# Reading an Interface, One Swap at a Time: A Nanobody Against a YciI Family Protein

Our target was a YciI family protein from Weeksellaceae, and the sequence shown may be just one domain of it.

Target sequence: MKYFIVNYTHPDEEGWKKFLQPHIDFLVDCVSKGYIYSSGPIMDSNVRSAMIIFSVESKAEAERLISEDPYTIHGQVGSCTIFEWTPLFGIMSNGTNEIPQELIS

The binder was a nanobody, a single antibody domain of 117 residues. Numbers simply count along each chain, so they won't match standard antibody numbering.

Starting binder: QVQLVESGGGLVQAGDSLRLSCAASGRTFDFNFQGWFRQAPGKERERVASIMSSSDRTDYADSVKGRFTISRDNAKRTLYLQMNTLKPEDTAVYYCAALNFDSPMYWGQGTQVTVSS

Here is the predicted structure of the unmutated complex.
Amino acid sequence: MKYFIVNYTHPDEEGWKKFLQPHIDFLVDCVSKGYIYSSGPIMDSNVRSAMIIFSVESKAEAERLISEDPYTIHGQVGSCTIFEWTPLFGIMSNGTNEIPQELIS
Amino acid sequence: QVQLVESGGGLVQAGDSLRLSCAASGRTFDFNFQGWFRQAPGKERERVASIMSSSDRTDYADSVKGRFTISRDNAKRTLYLQMNTLKPEDTAVYYCAALNFDSPMYWGQGTQVTVSS
């Protein structure tokens, strides 16, 4: 199981609002299937933005989920970044609260 | 900067075929996502077809599956949409789009496709 941090921007506020409910329905479906580790708006941004952390087996699966998002389908993504991530520490994390030796060597 | 230029649109009759082309220009050419979108008057923009580069995954709108085929030629820096068995419902402005994960999505200016009954 791998984790992918995806950040979206939505510079078209009207388009963002129009497709917000379909996007929520997509996220709820992803949650029910175990694909979302966590998701929410980025509150301190000059442009409407959100972060989604996918919990999937590969980058290709994360990209599939991005392609199925109503915001992608309707051309409402202004920009998108994706990074593979390993949760190690935190209250929300299923991490070990330890640094694996492989990351130090 | 990347520029995208669509061509191949026009007026055709129902049942005809068209092939759209999207030429990309710029210093770098390695898109994570490329796709075709369309927008008919009074309707929302929708994805028609797309390619994800890492998996070569293609996606199609249900309304075009089996009739449209997306492909690309990286040597020519060109994305294609083969549109077969065109219907009046396919009438729209067709846009080419491309995205690298680390930059804004790029859009072409669009090409009109009109399918008469």

Everything here, poses and outcomes alike, is a structure prediction model's opinion of the interface; nothing was measured at the bench.

## The site and the starting contacts

The site on the target combined helix, loop and strand. The helices offered charged residues, K18, E63, R64 and E68, along with S67 and T72. The loop residue G75 led toward a strand running from G78 to I82.

The binder's framework already held one side. Its E44 formed a salt bridge with target K18, R45 made a backbone hydrogen bond to H74, and R47 paired backbone to backbone with I73. From CDR2, M52 packed against E63 and S67, while S54 and D59 hydrogen-bonded to E63 and S67. In CDR3, F101 packed against E63, C80 and I82. Each swap below was made on the working design, meaning the best binder so far.

## F33Y

We began in CDR1. The binder's F33 only grazed target T72, and the swap put a tyrosine there.

In the event of F33Y, predicted affinity for the target would probably increase. Y33 now packed properly against T72. Tyrosine keeps the aromatic ring and adds a polar hydroxyl, which plausibly suits a threonine neighbor. Y33 was carried forward.

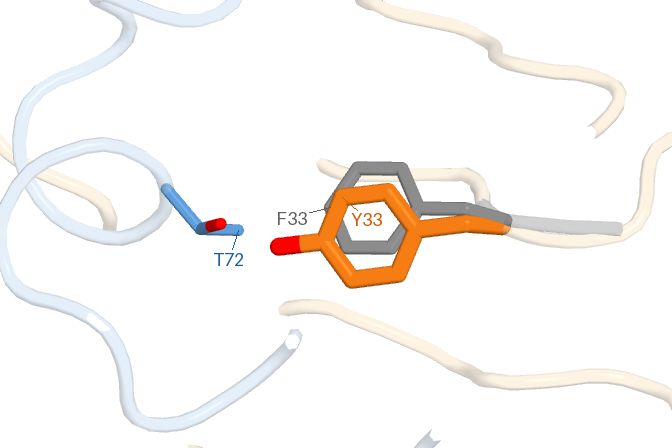
F33Y in close-up, with the old side chain gray, the new one orange and target residue T72 blue. The close-ups each come from a single predicted structure, whose polar contacts are dashed; a bond that most other predictions lack is treated as absent in the text.

## M52L

Next came CDR2. M52 was packing against target E63, and the swap replaced it with leucine.

Once the M52L variant was adopted, the binder was predicted to bind the target about as before. L52 packed against E63 and S67, Y33 also reached S67, and F101 gained contacts with I66 and I82, but D59 lost its hydrogen bond to S67. One greasy side chain had replaced another of similar size, which may be why little changed. The working design kept M52.

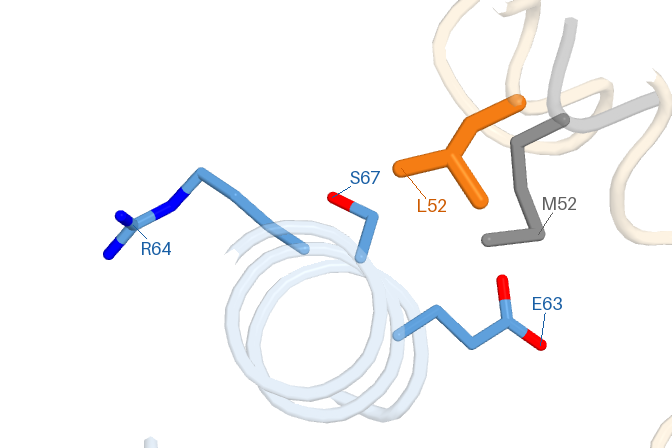
M52L in close-up, with target residues E63, R64 and S67.

## D59F

Still in CDR2, the binder's D59 hydrogen-bonded to target S67. The swap brought in phenylalanine.

In the D59F variant, the binder's predicted hold on the target was far weaker. The model settled on no reliable pose, so no new contacts can be read. Phenylalanine's side chain cannot hydrogen-bond, but M52L had lost the same bond at little cost, so the added bulk may matter too. D59 stayed.

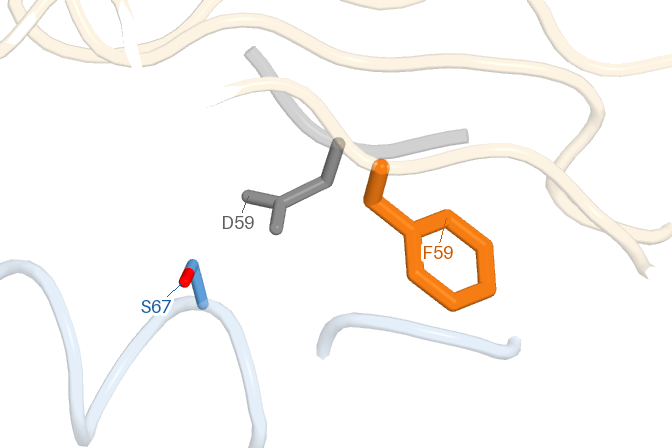
D59F in close-up, with target residue S67.

## Y33R + M52A + L99W + P104H

Four swaps went in together. Y33 packed against target T72 and M52 against E63. In CDR3, L99 touched C80 lightly, and P104 brushed G78 and S79.

Benchmarked against the working design, the Y33R + M52A + L99W + P104H variant ranked far lower for predicted binding. No trustworthy placement emerged. Trading tyrosine for a charged arginine and shrinking methionine to alanine could both cost packing, but with four swaps at once, no single one can be blamed. None was kept.

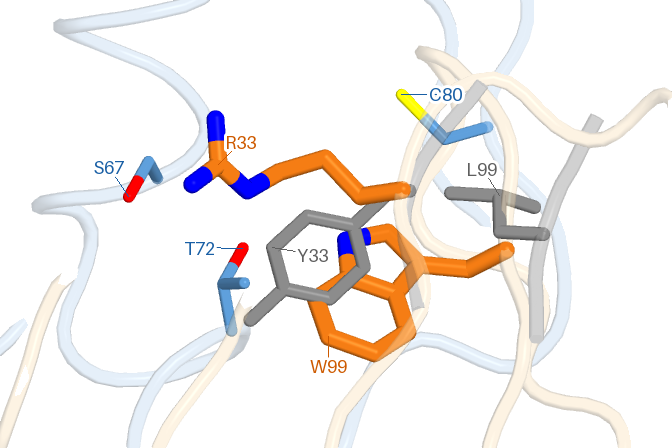
Y33R and L99W, from the four-swap variant laid onto the earlier design's pose, with target residues S67, T72 and C80.

## L99R

Then position 99 was tried alone. L99 still had only its light touch on target C80, and the swap made it arginine.

The L99R variant was built from the working design. Toward the target, it was predicted to be the stronger binder. R99 packed against C80, M52 picked up S67, M105 packed against G78, and F101 reached F83 while letting go of E63. R57 lost its salt bridge with E68, along with its close approach to the like-charged R64. Arginine's longer side chain probably helped it reach C80. R99 joined Y33 in the working design.

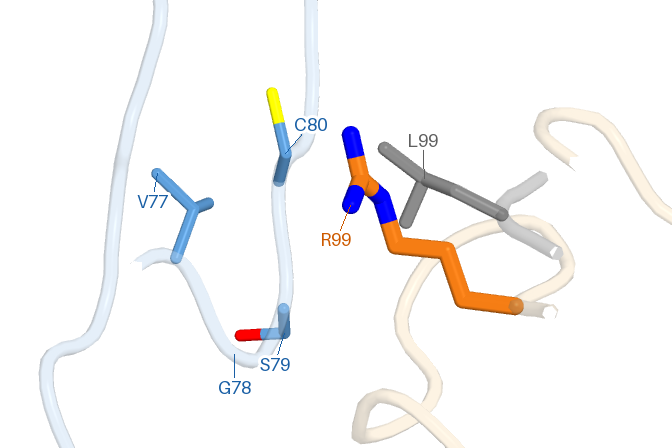
L99R in close-up, with target residues V77, G78, S79 and C80.

## R57Y

Back to CDR2, where the binder's R57 packed against target R64. The swap exchanged it for tyrosine.

If you made R57Y in this binder, predicted binding went down, and by a lot. The model lost confidence in where the binder sat. The contacts don't explain this well, since a tyrosine could in principle pack against an arginine too. R57 stayed.

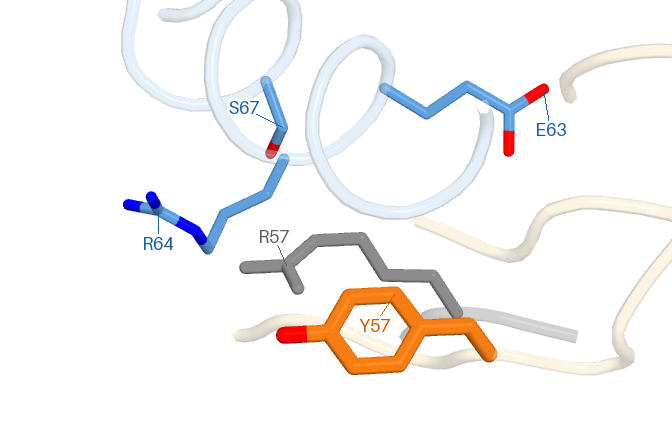
R57Y laid onto the earlier design's pose, with target residues E63, R64 and S67.

## P104V

P104 sat in CDR3, just brushing target G78 and S79. Valine took its place.

In the event of P104V, predicted affinity for the target would probably decrease sharply. No dependable pose came back. So light a contact can't account for so large a drop; perhaps the loop needed proline's stiffness. P104 stayed.

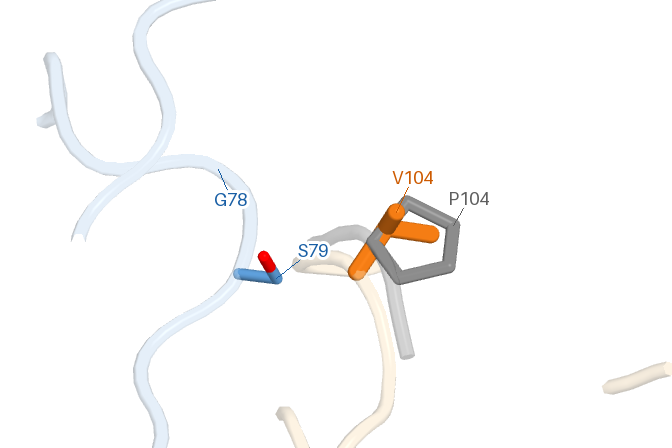
P104V in close-up, with target residues G78 and S79.

## P104L

Same position, same faint contact with target G78 and S79, but now with leucine, which is larger than valine.

Once the P104L variant was adopted, the binder was predicted to bind the target far more loosely. Again the pose was too uncertain to read. The stiffness argument would cover this swap as well, though it remains a guess. P104 stayed once more.

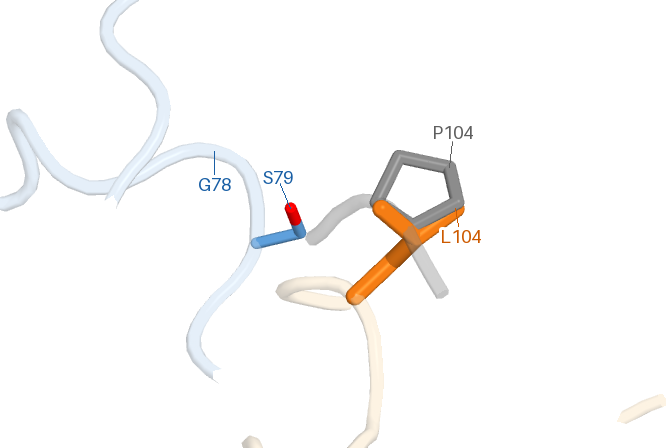
P104L in close-up, with target residues G78 and S79.

## S55H + F101L + S103H + M105S

Another group of four. The binder's S55 hydrogen-bonded to target E63, F101 packed against T81 and F83, S103 skimmed G78 and S79, and M105 packed against G78.

In the S55H + F101L + S103H + M105S variant, the binder's predicted hold on the target was far weaker. The model offered no firm pose. Losing F101's aromatic ring and M105's greasy bulk could each reduce packing, but the bundle can't tell us which swap did the harm. All four were dropped.

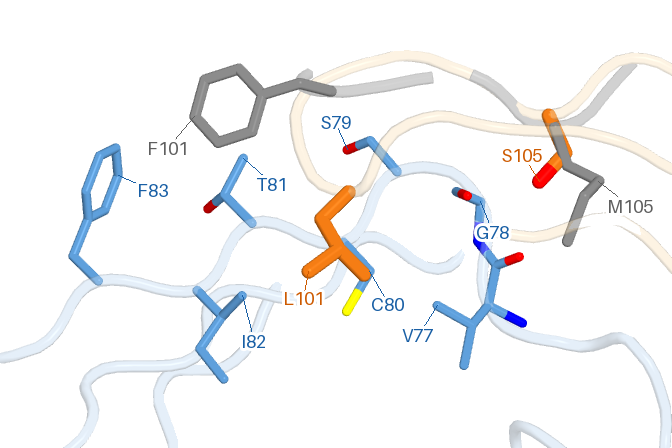
F101L and M105S, from the four-swap variant laid onto the earlier design's pose, with target residues V77 to F83.

## S54L

The binder's S54, in CDR2, hydrogen-bonded to target E63. Leucine replaced it.

Benchmarked against the working design, the S54L variant ranked far lower for predicted binding. No pose could be trusted. Leucine's side chain cannot hydrogen-bond, so it likely left the charged E63 without that partner. S54 stayed.

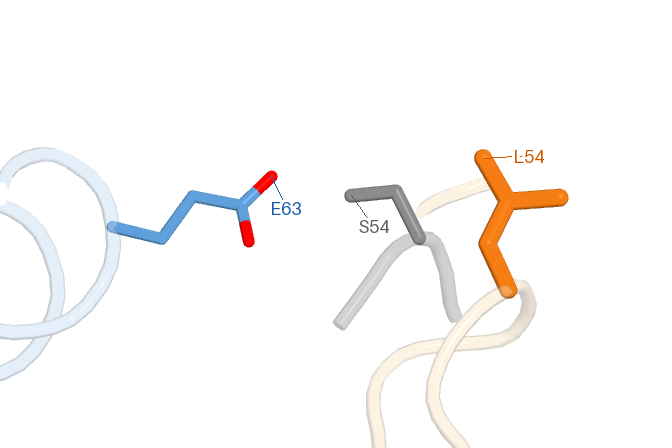
S54L laid onto the earlier design's pose, with target residue E63.

## D102N

In CDR3, the binder's D102 packed against target T81. Asparagine is nearly the same size but carries no charge.

The D102N variant was built from the working design. Toward the target, it was predicted to be by far the weaker binder. The placement fell apart in the model. The contacts don't say why: D102 had no recorded charged partner on the target. D102 stayed.

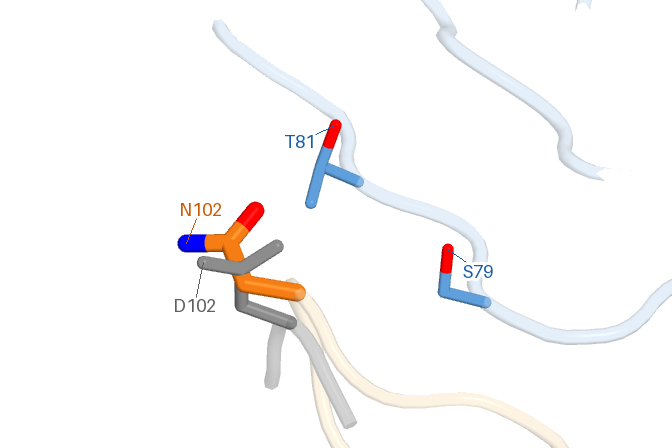
D102N laid onto the earlier design's pose, with target residues S79 and T81.

## M52L + S55T + R57Y + R99M

Four swaps again, two of them seen before on their own. M52 packed against target E63, I66 and S67; S55 hydrogen-bonded to E63; R57 packed against R64; and R99 packed against C80.

If you made M52L + S55T + R57Y + R99M in this binder, predicted binding went up. L52 packed against E63, R64 and S67. Y57 packed against R64 and hydrogen-bonded to E68. T55 only grazed A60, and M99 lightly touched I66 and C80. Y33 regained S67 and F101 regained E63, while R47 lost its hydrogen bonds to S67. Tyrosine's mix of ring and hydroxyl may suit the R64 and E68 pair, yet R57Y alone had fared badly on this same background, so the credit belongs to the group. All four were carried forward.

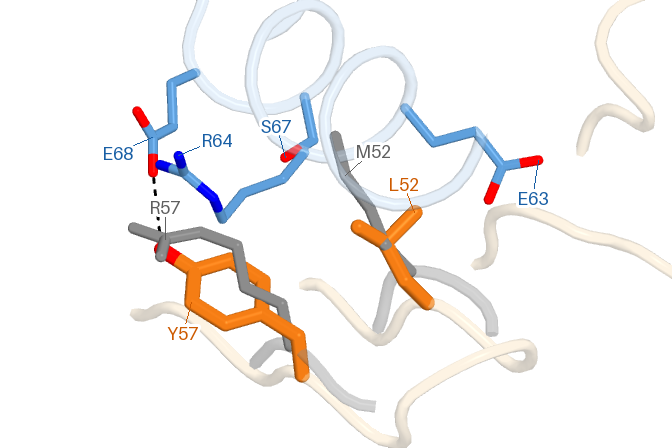
M52L and R57Y, with the old binder laid onto the new pose and target residues E63, R64, S67 and E68.

## F101G

The binder's F101, in CDR3, packed against target E63, I66, C80 and I82, and also paired backbone to backbone with I82. Glycine removed the whole side chain.

In the event of F101G, predicted affinity for the target would probably decrease greatly. No settled pose remained. Losing a large aromatic group from the middle of so many contacts is a likely cause. F101 stayed.

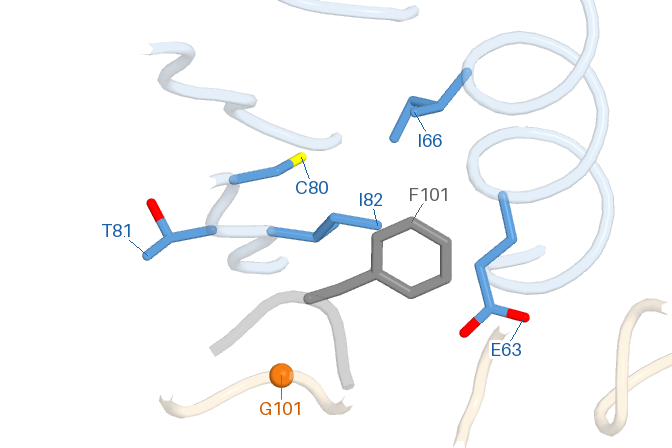
F101G laid onto the earlier design's pose, with target residues E63, I66, C80, T81 and I82.

## S54I

Position 54 came up again, with the serine still hydrogen-bonded to target E63. This time the swap was isoleucine.

Once the S54I variant was adopted, the binder was predicted to bind the target more loosely, though here the model did produce a pose. I54 made only slight contact with E63. Like leucine, it has no side-chain group to replace serine's hydrogen bond, which probably hurt. S54 stayed.

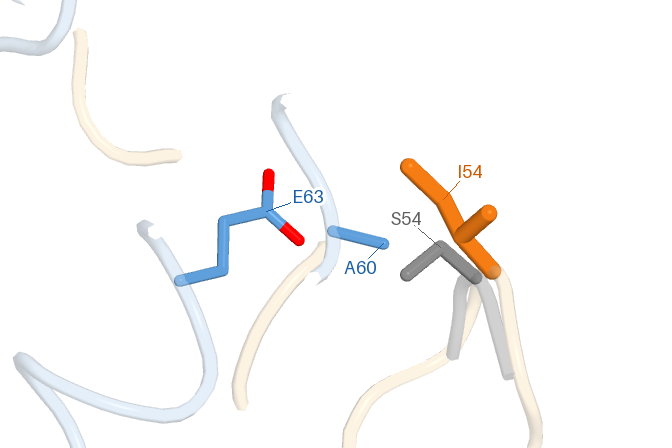
S54I in close-up, with target residues A60 and E63.

## L52Y

The binder's L52, a recent arrival, packed against target E63, R64 and S67. Tyrosine was tried in its place.

In the L52Y variant, the binder's predicted hold on the target was far weaker. The model could not place it reliably. Tyrosine is considerably bulkier than leucine, and may simply not have fitted. L52 stayed.

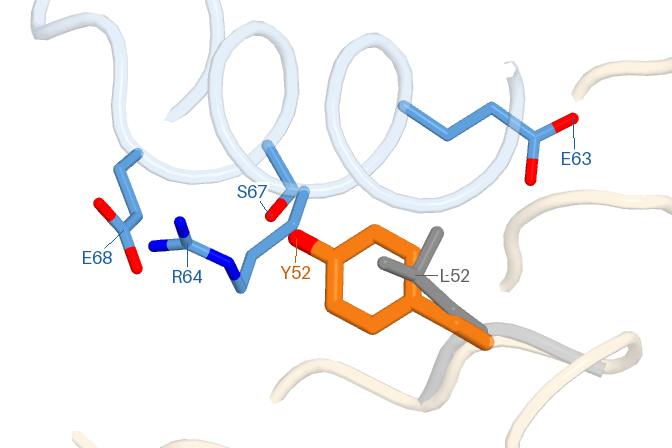
L52Y laid onto the earlier design's pose, with target residues E63, R64, S67 and E68.

## S103I

In CDR3, the binder's S103 made only passing contact with target S79 and C80. Isoleucine is larger and greasy.

Benchmarked against the working design, the S103I variant ranked far lower for predicted binding. Its pose was unresolved. The old contacts were too slight to explain the drop, though the extra bulk may have disturbed the loop. S103 stayed.

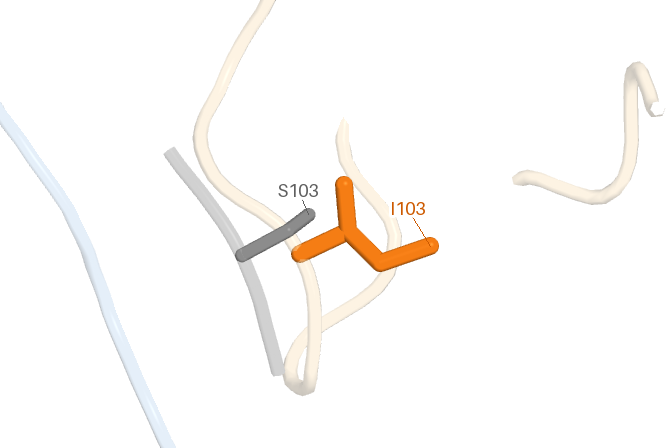
S103I in close-up, with no target residue close enough to be drawn.

## Y33N

We returned to CDR1, where Y33 packed against target S67 and T72. The swap was to asparagine.

The Y33N variant was built from the working design. Toward the target, it was predicted to be much the weaker binder. No convincing pose appeared. Asparagine is polar but smaller and has no ring, so the packing was probably lost. Y33 stayed.

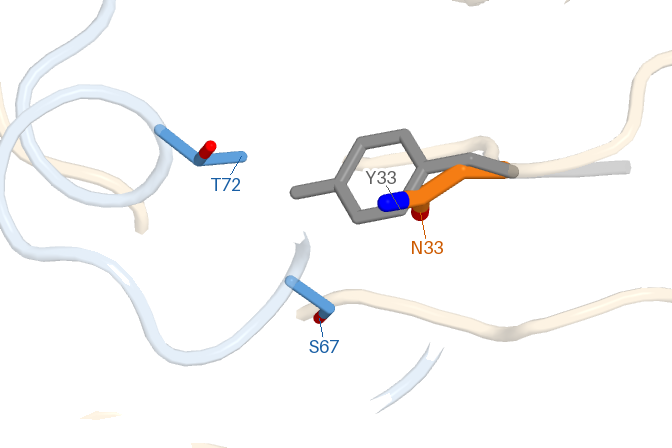
Y33N in close-up, with target residues S67 and T72.

## M99Q

Last, M99 in CDR3 lightly touched target I66 and C80. Glutamine is similar in length but polar.

If you made M99Q in this binder, predicted binding went down steeply. The model gave no usable pose. Polarity alone is a poor explanation, since arginine had done well here earlier, and the contacts offer no better one. M99 stayed.

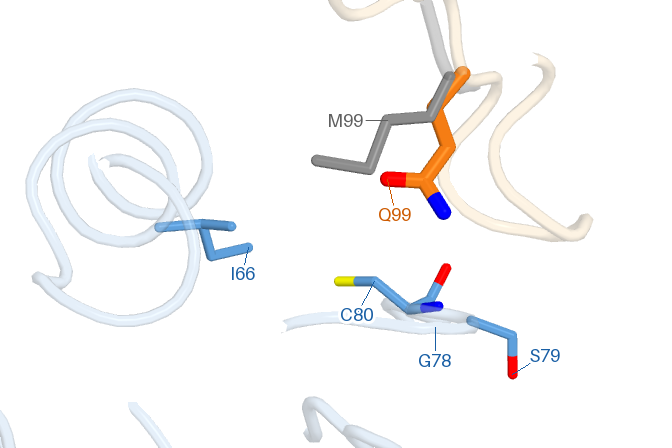
M99Q in close-up, with target residues I66, G78, S79 and C80.

## The design left standing

The overall best was the M52L + S55T + R57Y + R99M variant, which also carried F33Y. It was predicted to bind far better than the starting binder.

Final binder: QVQLVESGGGLVQAGDSLRLSCAASGRTFDFNYQGWFRQAPGKERERVASILSSTDYTDYADSVKGRFTISRDNAKRTLYLQMNTLKPEDTAVYYCAAMNFDSPMYWGQGTQVTVSS

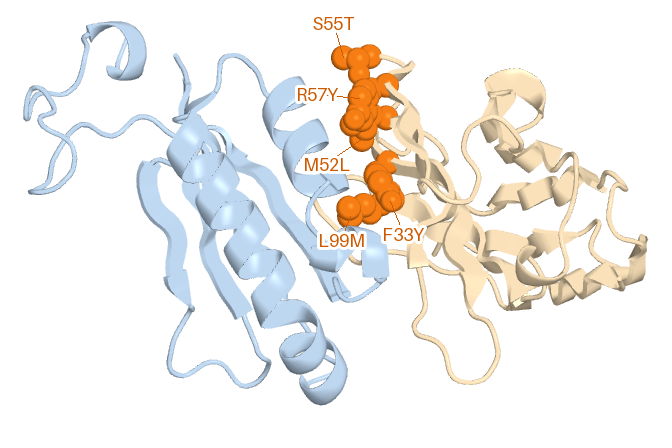
The whole final complex, with the target pale blue, the binder pale orange and the side chains that differ from the start shown as orange spheres.

## What this target wants from a binder

For the helix side, the predictions favor an aromatic residue with a hydroxyl at 33, where Y33 meets S67 and T72. Position 52 wants a medium-sized greasy side chain: methionine and leucine were both accepted, while tyrosine was not. Keep a small hydrogen-bonding serine at 54 for E63, and avoid greasy replacements. Keep D59 rather than phenylalanine. Tyrosine at 57 can serve R64 and E68, but only in the right company; its partners were never separated.

For the strand, keep the large aromatic F101 among E63, I66, C80 and I82. Position 99 is harder to read: arginine improved on leucine, methionine worked within a group, and glutamine failed. Leave D102, S103 and P104 alone, even though their contacts explain little of their sensitivity.

The framework contacts, including E44 with K18, were never tested by a swap, so keeping them is the cautious choice. The broader lesson is that a light contact doesn't mark a position as free to change, and a swap that fails alone may still succeed in a group.